# Substitutions in a nanobody against nucleoside 2-deoxyribosyltransferase

The starting design is a 116-residue nanobody modelled against a largely helical patch of nucleoside 2-deoxyribosyltransferase from the Terrabacteria group. All structures and outcomes here are computed, with no measurements behind them.

Target: MTRVFLSIKYHADERNRARIEAILSALEQNGFTAICIVRDVEQWGRIQFDANELMAHTFAAIDASDLVIVDLTEKGVGVGIEAGYAHAKRIPIVTLAQRGADISTTLQGISRDVIFYNEPGDLALLFAEMKGIKRRESKH

Starting binder: QLQLVESGGGLVQAGGSLRLSCTASGSASAMGWFRQGPGKEREFVAVINLDTGDTYYVDSVKGRFTISRDNAKNTLYLQMNSLKSEDTAVYYCAASKKGSDGPIYWGKGTRVTVSS

A model of the two together, with the target as the first chain:
Amino acid sequence: MTRVFLSIKYHADERNRARIEAILSALEQNGFTAICIVRDVEQWGRIQFDANELMAHTFAAIDASDLVIVDLTEKGVGVGIEAGYAHAKRIPIVTLAQRGADISTTLQGISRDVIFYNEPGDLALLFAEMKGIKRRESKH
Amino acid sequence: QLQLVESGGGLVQAGGSLRLSCTASGSASAMGWFRQGPGKEREFVAVINLDTGDTYYVDSVKGRFTISRDNAKNTLYLQMNSLKSEDTAVYYCAASKKGSDGPIYWGKGTRVTVSS
Repeated sequence: MTRVFLSIKYHADERNRARIEAILSALEQNGFTAICIVRDVEQWGRIQFDANELMAHTFAAIDASDLVIVDLTEKGVGVGIEAGYAHAKRIPIVTLAQRGADISTTLQGISRDVIFYNEPGDLALLFAEMKGIKRRESKH
Repeated sequence: QLQLVESGGGLVQAGGSLRLSCTASGSASAMGWFRQGPGKEREFVAVINLDTGDTYYVDSVKGRFTISRDNAKNTLYLQMNSLKSEDTAVYYCAASKKGSDGPIYWGKGTRVTVSS
């Protein structure tokens, strides 16, 4: 089963929580095993970590993943760091953005594909084309 | 523009079956079915990757619904068996073309009502 790390800007006031949950749901509906730090590690702020601990959890989750999805609807330093890490580890990156968002040429340059969407729930259809994506370093 | 036309909806008793059809005006890379029940948001039902044939279903319909296609007719099907009252919804066909540039195309929907 393909393991996917979702990299997406976090807001402490949770104003993009519905977007995060919809993207994760669309991935899981397509049979991916999805992980997102804010949902699965921080539990929407219920668990707090020192910054170094949080980054250790983040990098471990990326290391365990076959694909990194970056949502660039909103840009962020953390998203850039996570994408750069995944690229260095040769983990494939797919960039998502809501249609109309201004996306980074830097992220485009390291992404296998860029997918624009109108509503996050519609991603269940678009993610159907991502089945079979694997790490380059897969031995078999 | 890709046009999608659904058919096959109707009134059926719980435990019954219906087959929905969706005819596309051209080719697509993925197609699927979504549904919107009364007072609910539209939800995913099933999808097929038209290049690989891989299919996925929401858990609530696994084992009861089957998505399939007839490439010669550009037609997508949803065979719905063992219908339950909670399957009552307007069912929408959806399609995407390869790449990130095009929109998702939607049909107008076909109504399915499951009576107890």

Numbering runs sequentially along each chain, not by an antibody scheme. The binder's Phe34, Val47, Ser96 and Ile104 gather around target Leu125, and its Arg42 forms a salt bridge with target Asp122. Binder Tyr56 lies against target Asn30, Gly31 and Lys131, while the third binding loop, CDR3, hydrogen-bonds to target Arg99 and Val114.

## Asp54 to Ser

Is predicted binding preserved, improved or reduced following Asp54 to Ser?

Result: Reduced. Asp54, in CDR2, only grazes target Lys131, and the serine variant cannot be placed reliably. A lost charge attraction may contribute.

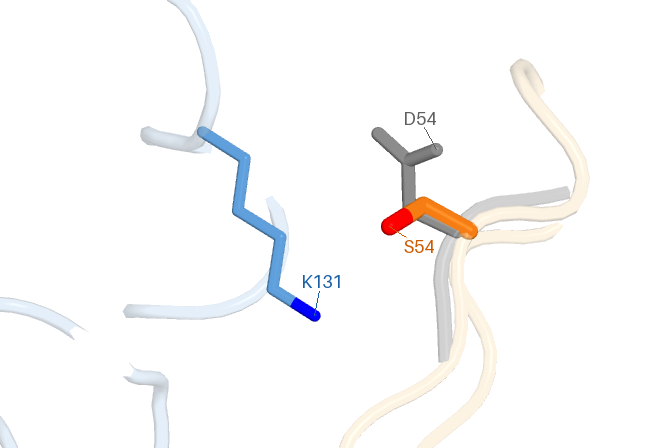
Asp54 to Ser overlaid on the earlier pose near target Lys131, with the old side chain gray, the new orange and target residues blue. Dashes in these pictures mark polar contacts in a single prediction; some don't hold up in repeat predictions, and the text doesn't count them.

## Asp101 to Asn

What consequence does Asp101 to Asn have?

Result: Predicted binding becomes stronger, and the substitution is kept. Binder residues 101 and 102, in CDR3, lose their backbone hydrogen bonds to target Arg99, and the asparagine only brushes Arg99 and the stretch from Asp113 to Phe116. These contacts do not explain the gain, though removing a negative charge near Asp113 may help.

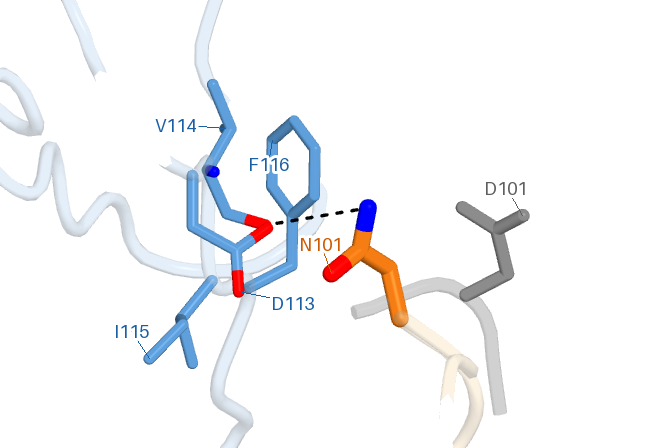
Asp101 to Asn beside target Asp113, Val114, Ile115 and Phe116.

## Ala30 to Lys

Does Ala30 to Lys leave affinity intact?

Result: No, predicted affinity drops sharply. This CDR1 alanine lightly touches target Leu125, Ala128 and Glu129. With lysine, no dependable pose emerges, suggesting too little room for a long side chain despite the nearby glutamate.

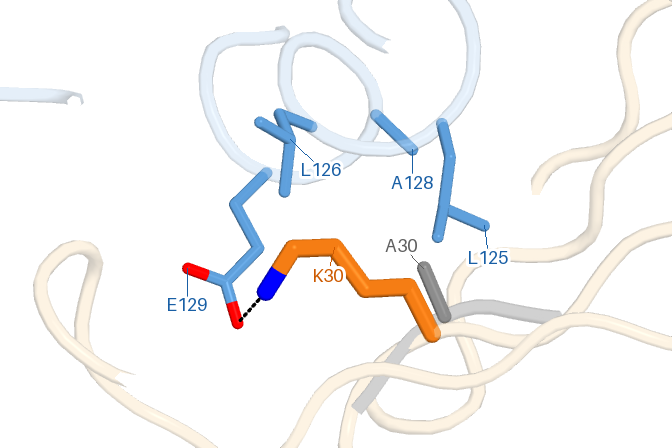
Ala30 to Lys beside target Leu125, Leu126, Ala128 and Glu129.

## Ala94 to Trp and Ser96 to Gln

In what direction, if any, would Ala94 to Trp with Ser96 to Gln move binding?

Result: Steeply downward, in the prediction. At the start of CDR3, Ala94 grazes target Leu125, while Ser96 rests against it and hydrogen-bonds to target Glu129. The variant's placement is uncertain, and either larger residue could be crowding the helix.

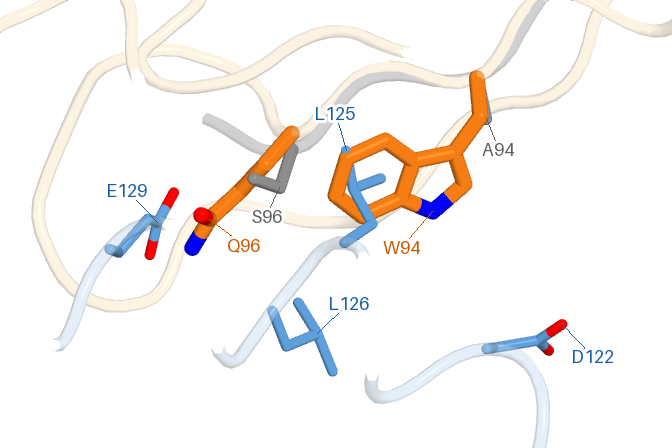
Ala94 to Trp and Ser96 to Gln overlaid on the earlier pose, with target Asp122, Leu125, Leu126 and Glu129.

## Gly32 to Leu

Does the Gly32 to Leu variant bind less well than the best design so far?

Result: Yes, it is predicted to bind far less well. Gly32, on the strand after CDR1, just reaches target Leu125, and the variant finds no convincing pose. Having no side chain here probably leaves room for the target's leucine.

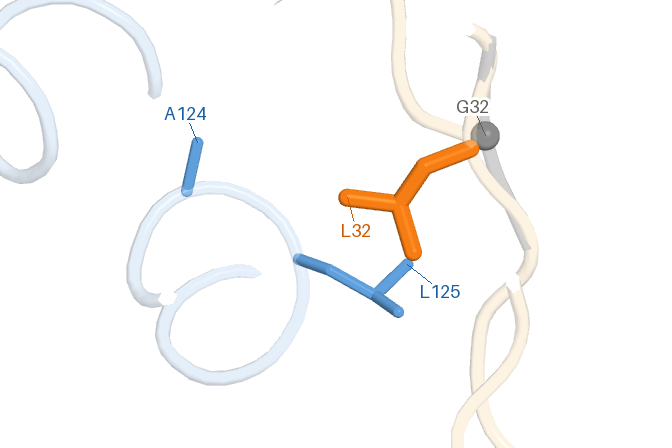
Gly32 to Leu overlaid on the earlier pose, with target Ala124 and Leu125.

## Gly32 to Val

Plainly, does Gly32 to Val help or harm?

Result: It greatly harms predicted binding. Glycine's light contact with target Leu125 again gives way to an uncertain placement. Even valine, smaller than leucine, appears too bulky.

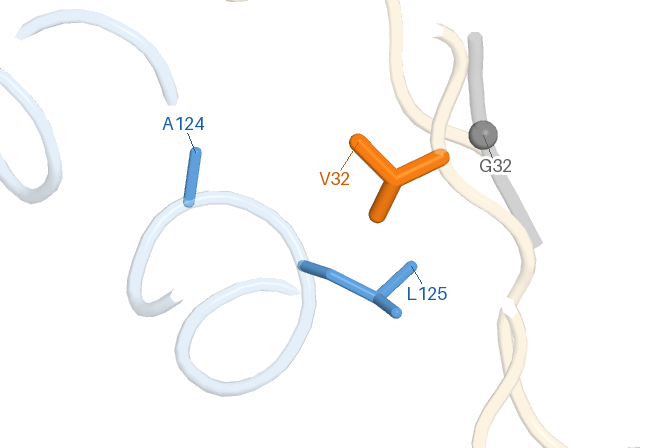
Gly32 to Val overlaid on the earlier pose, with target Ala124 and Leu125.

## Leu50 to Val

Is modelled binding preserved, improved or reduced following Leu50 to Val?

Result: Improved, so Val50 joins Asn101 in the best design so far. Neither residue at this CDR2 position keeps steady contact with the target. Binder Ala30 now settles against target Leu125, so the benefit may be indirect.

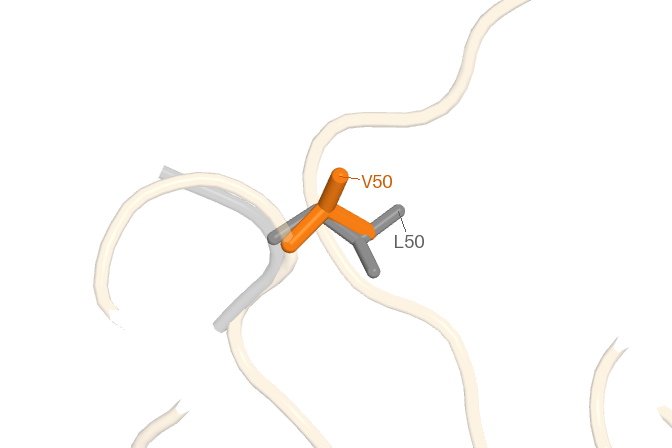
Leu50 to Val, with no target residue close enough to draw.

## Ser96 to Thr and Lys97 to Ile

What do Ser96 to Thr and Lys97 to Ile together do to binding?

Result: Predicted binding becomes weaker. Threonine leans on target Leu125 but lacks serine's hydrogen bond to target Glu129, and binder Ala30 loses its packing against Leu125. Ile97 skims Glu129, whereas lysine had no lasting contact. The missing bond is a plausible cause, but neither substitution is tested alone.

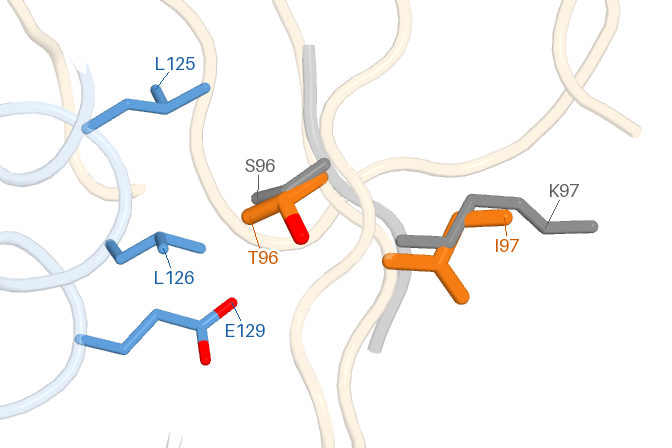
Ser96 to Thr and Lys97 to Ile beside target Leu125, Leu126 and Glu129.

## Tyr56 to Val

Does Tyr56 to Val leave affinity intact?

Result: No, computed affinity drops. Just past CDR2, the tyrosine spans target Gln29, Asn30 and Gly31, where a helix runs into a loop. Valine reaches only Asn30 and seems too short to cover this surface.

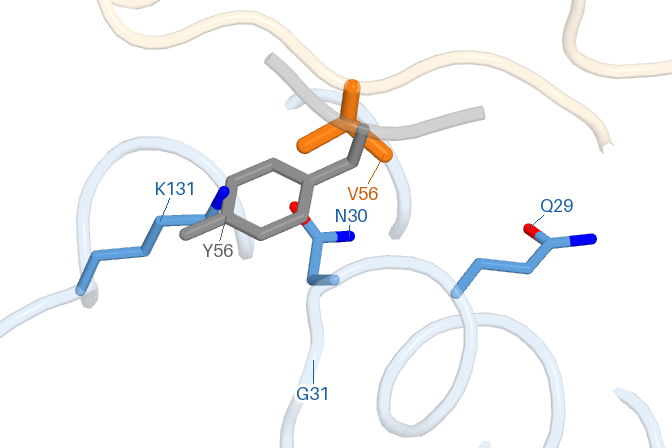
Tyr56 to Val beside target Gln29, Asn30, Gly31 and Lys131.

## Lys97 to Ile and Asn101 to Gly

Which way, if any, would Lys97 to Ile with Asn101 to Gly move binding?

Result: Upward, as modelled, and both are carried forward. Asn101 only grazed target Val114, whereas Gly101 makes a backbone-to-backbone hydrogen bond with target Phe116. Ile97 again gains a faint contact with target Glu129, and binder Ser96 takes over from Ala30 against target Leu125. Glycine's flexibility may let CDR3 meet the target strand, although the credit cannot be divided between the substitutions.

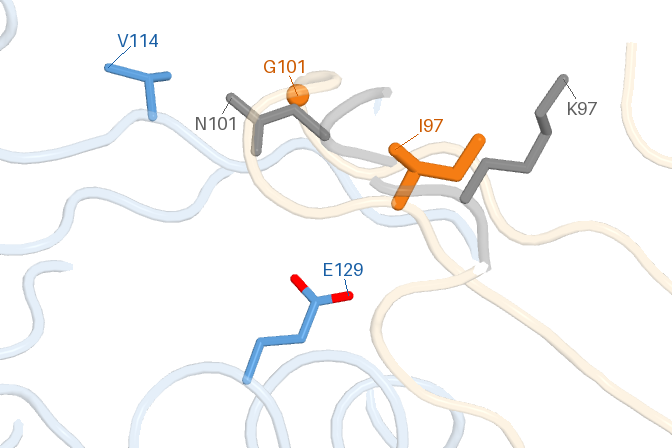
Lys97 to Ile and Asn101 to Gly with target Val114 and Glu129.

## Met31 to Phe and Tyr56 to Gln

Does the variant with Met31 to Phe and Tyr56 to Gln bind less well than the best design so far?

Result: Yes, less well by prediction. At position 31, beside CDR1, either residue hardly reaches target Leu125. Gln56 keeps tyrosine's contacts with target Gln29 and Asn30 but loses Gly31 and Lys131. That fits a preference for a broad ring at 56, though Phe31 may share the blame.

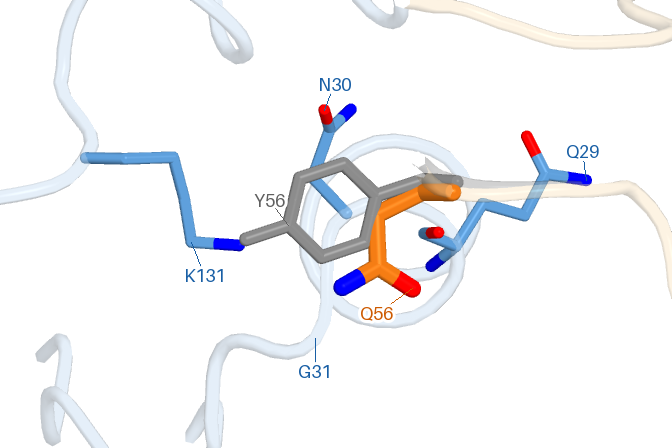
Tyr56 to Gln beside target Gln29, Asn30, Gly31 and Lys131.

## Ser96 to Ile and Gly101 to Ser

Do Ser96 to Ile and Gly101 to Ser help or harm?

Result: Together they severely harm predicted binding. Ile96 presses against target Leu125, Leu126 and Glu129 without serine's hydrogen bond to the glutamate, although binder Ser29 gains one. Residue 101 switches its backbone bond from target Phe116 to Arg99, and binder Trp106 loses its packing against target Asp122. Either substitution could be responsible.

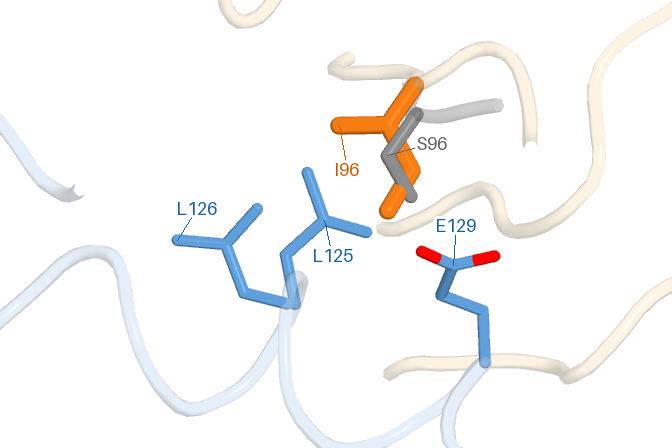
Ser96 to Ile beside target Leu125, Leu126 and Glu129.

## Ser96 to Tyr

Is predicted binding preserved, improved or reduced following Ser96 to Tyr?

Result: Greatly reduced. Tyrosine touches more of the target (Ile115, Leu125, Leu126 and Glu129) but gives up the hydrogen bond to Glu129, and binder Tyr56 loses its packing against target Gly31. Extra contact apparently cannot replace a small polar residue that fits.

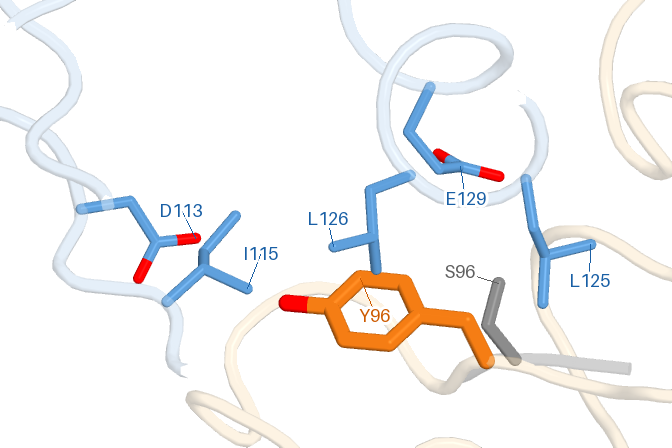
Ser96 to Tyr among target Asp113, Ile115, Leu125, Leu126 and Glu129.

## Ala95 to Val and Ser96 to Met

What consequence do Ala95 to Val and Ser96 to Met have?

Result: Computed binding becomes much weaker. Ala95 brushes target Leu125, and Ser96 engages both Leu125 and Glu129, but the variant has no trustworthy pose. Crowding from either substitution, or loss of serine's hydroxyl, could explain this.

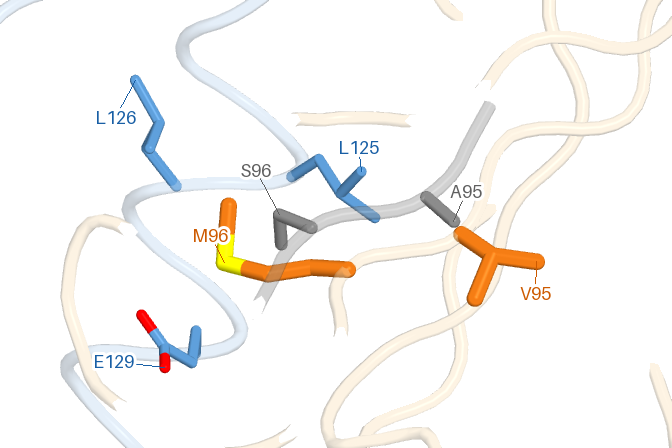
Ala95 to Val and Ser96 to Met overlaid on the earlier pose, with target Leu125, Leu126 and Glu129.

## Lys98 to Gly

Does Lys98 to Gly leave affinity intact?

Result: No, predicted affinity drops. This CDR3 lysine lightly touches target Glu129, while glycine bonds to it through the backbone. Binder Ser100 gains a hydrogen bond to target Asp113, and binder Gly101 shifts its backbone bond from target Phe116 to Val114. The altered pairing or lost positive charge may outweigh the new bonds.

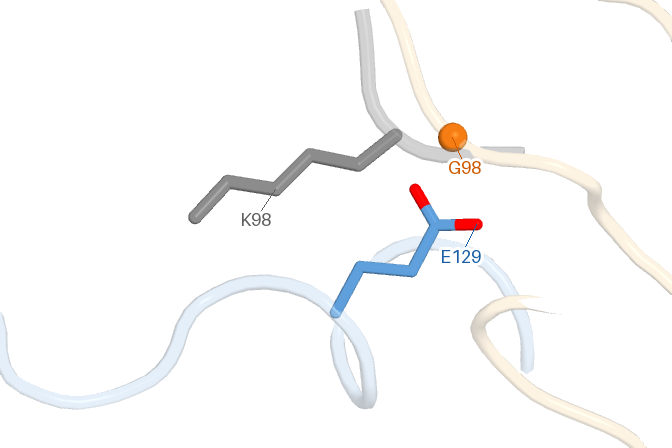
Lys98 to Gly beside target Glu129.

## The best design and what this target wants

The best design overall carries Leu50 to Val, Lys97 to Ile and Asp101 to Gly, the last by way of asparagine. It is predicted to bind far better than the start, with a confidently modelled interface.

Final binder: QLQLVESGGGLVQAGGSLRLSCTASGSASAMGWFRQGPGKEREFVAVINVDTGDTYYVDSVKGRFTISRDNAKNTLYLQMNSLKSEDTAVYYCAASIKGSGGPIYWGKGTRVTVSS

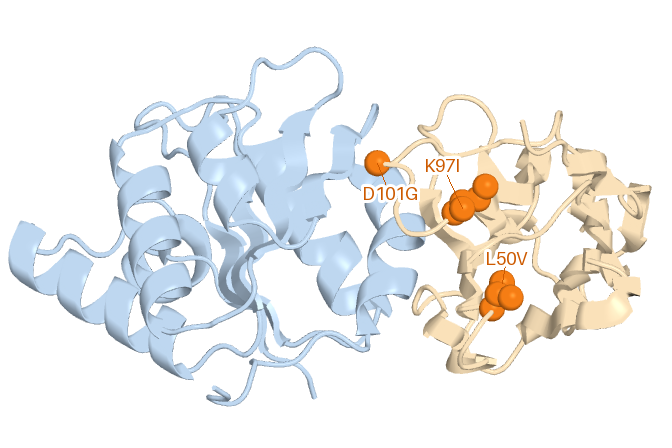
The final complex, with the target pale blue, the binder pale orange and side chains that differ from the start as orange spheres.

The predictions favor a close hydrophobic fit around target Leu125, supplied by binder Phe34, Val47 and Ile104. Around it, binder Arg42 and Trp106 meet target Asp122, Phe44 covers target Gln29 and Ala124, and Asn49 bonds to the backbone of target Ala128. None of these binder positions is varied, so their roles rest on modelled contacts alone.

Near that helix, the predictions favor small binder residues: alanine at 30, glycine at 32, and serine at 96, which hydrogen-bonds to target Glu129. Farther out, they favor a broad tyrosine at 56, valine over leucine at 50, and keeping Asp54 and Lys98. Position 101 does better uncharged, and best as a glycine paired with target Phe116, in the company of Ile97.

The main thing to avoid is added bulk at binder positions 30, 32 and 96. Every variant that enlarges one of them is predicted to bind less well, even when the new side chain touches more of the target.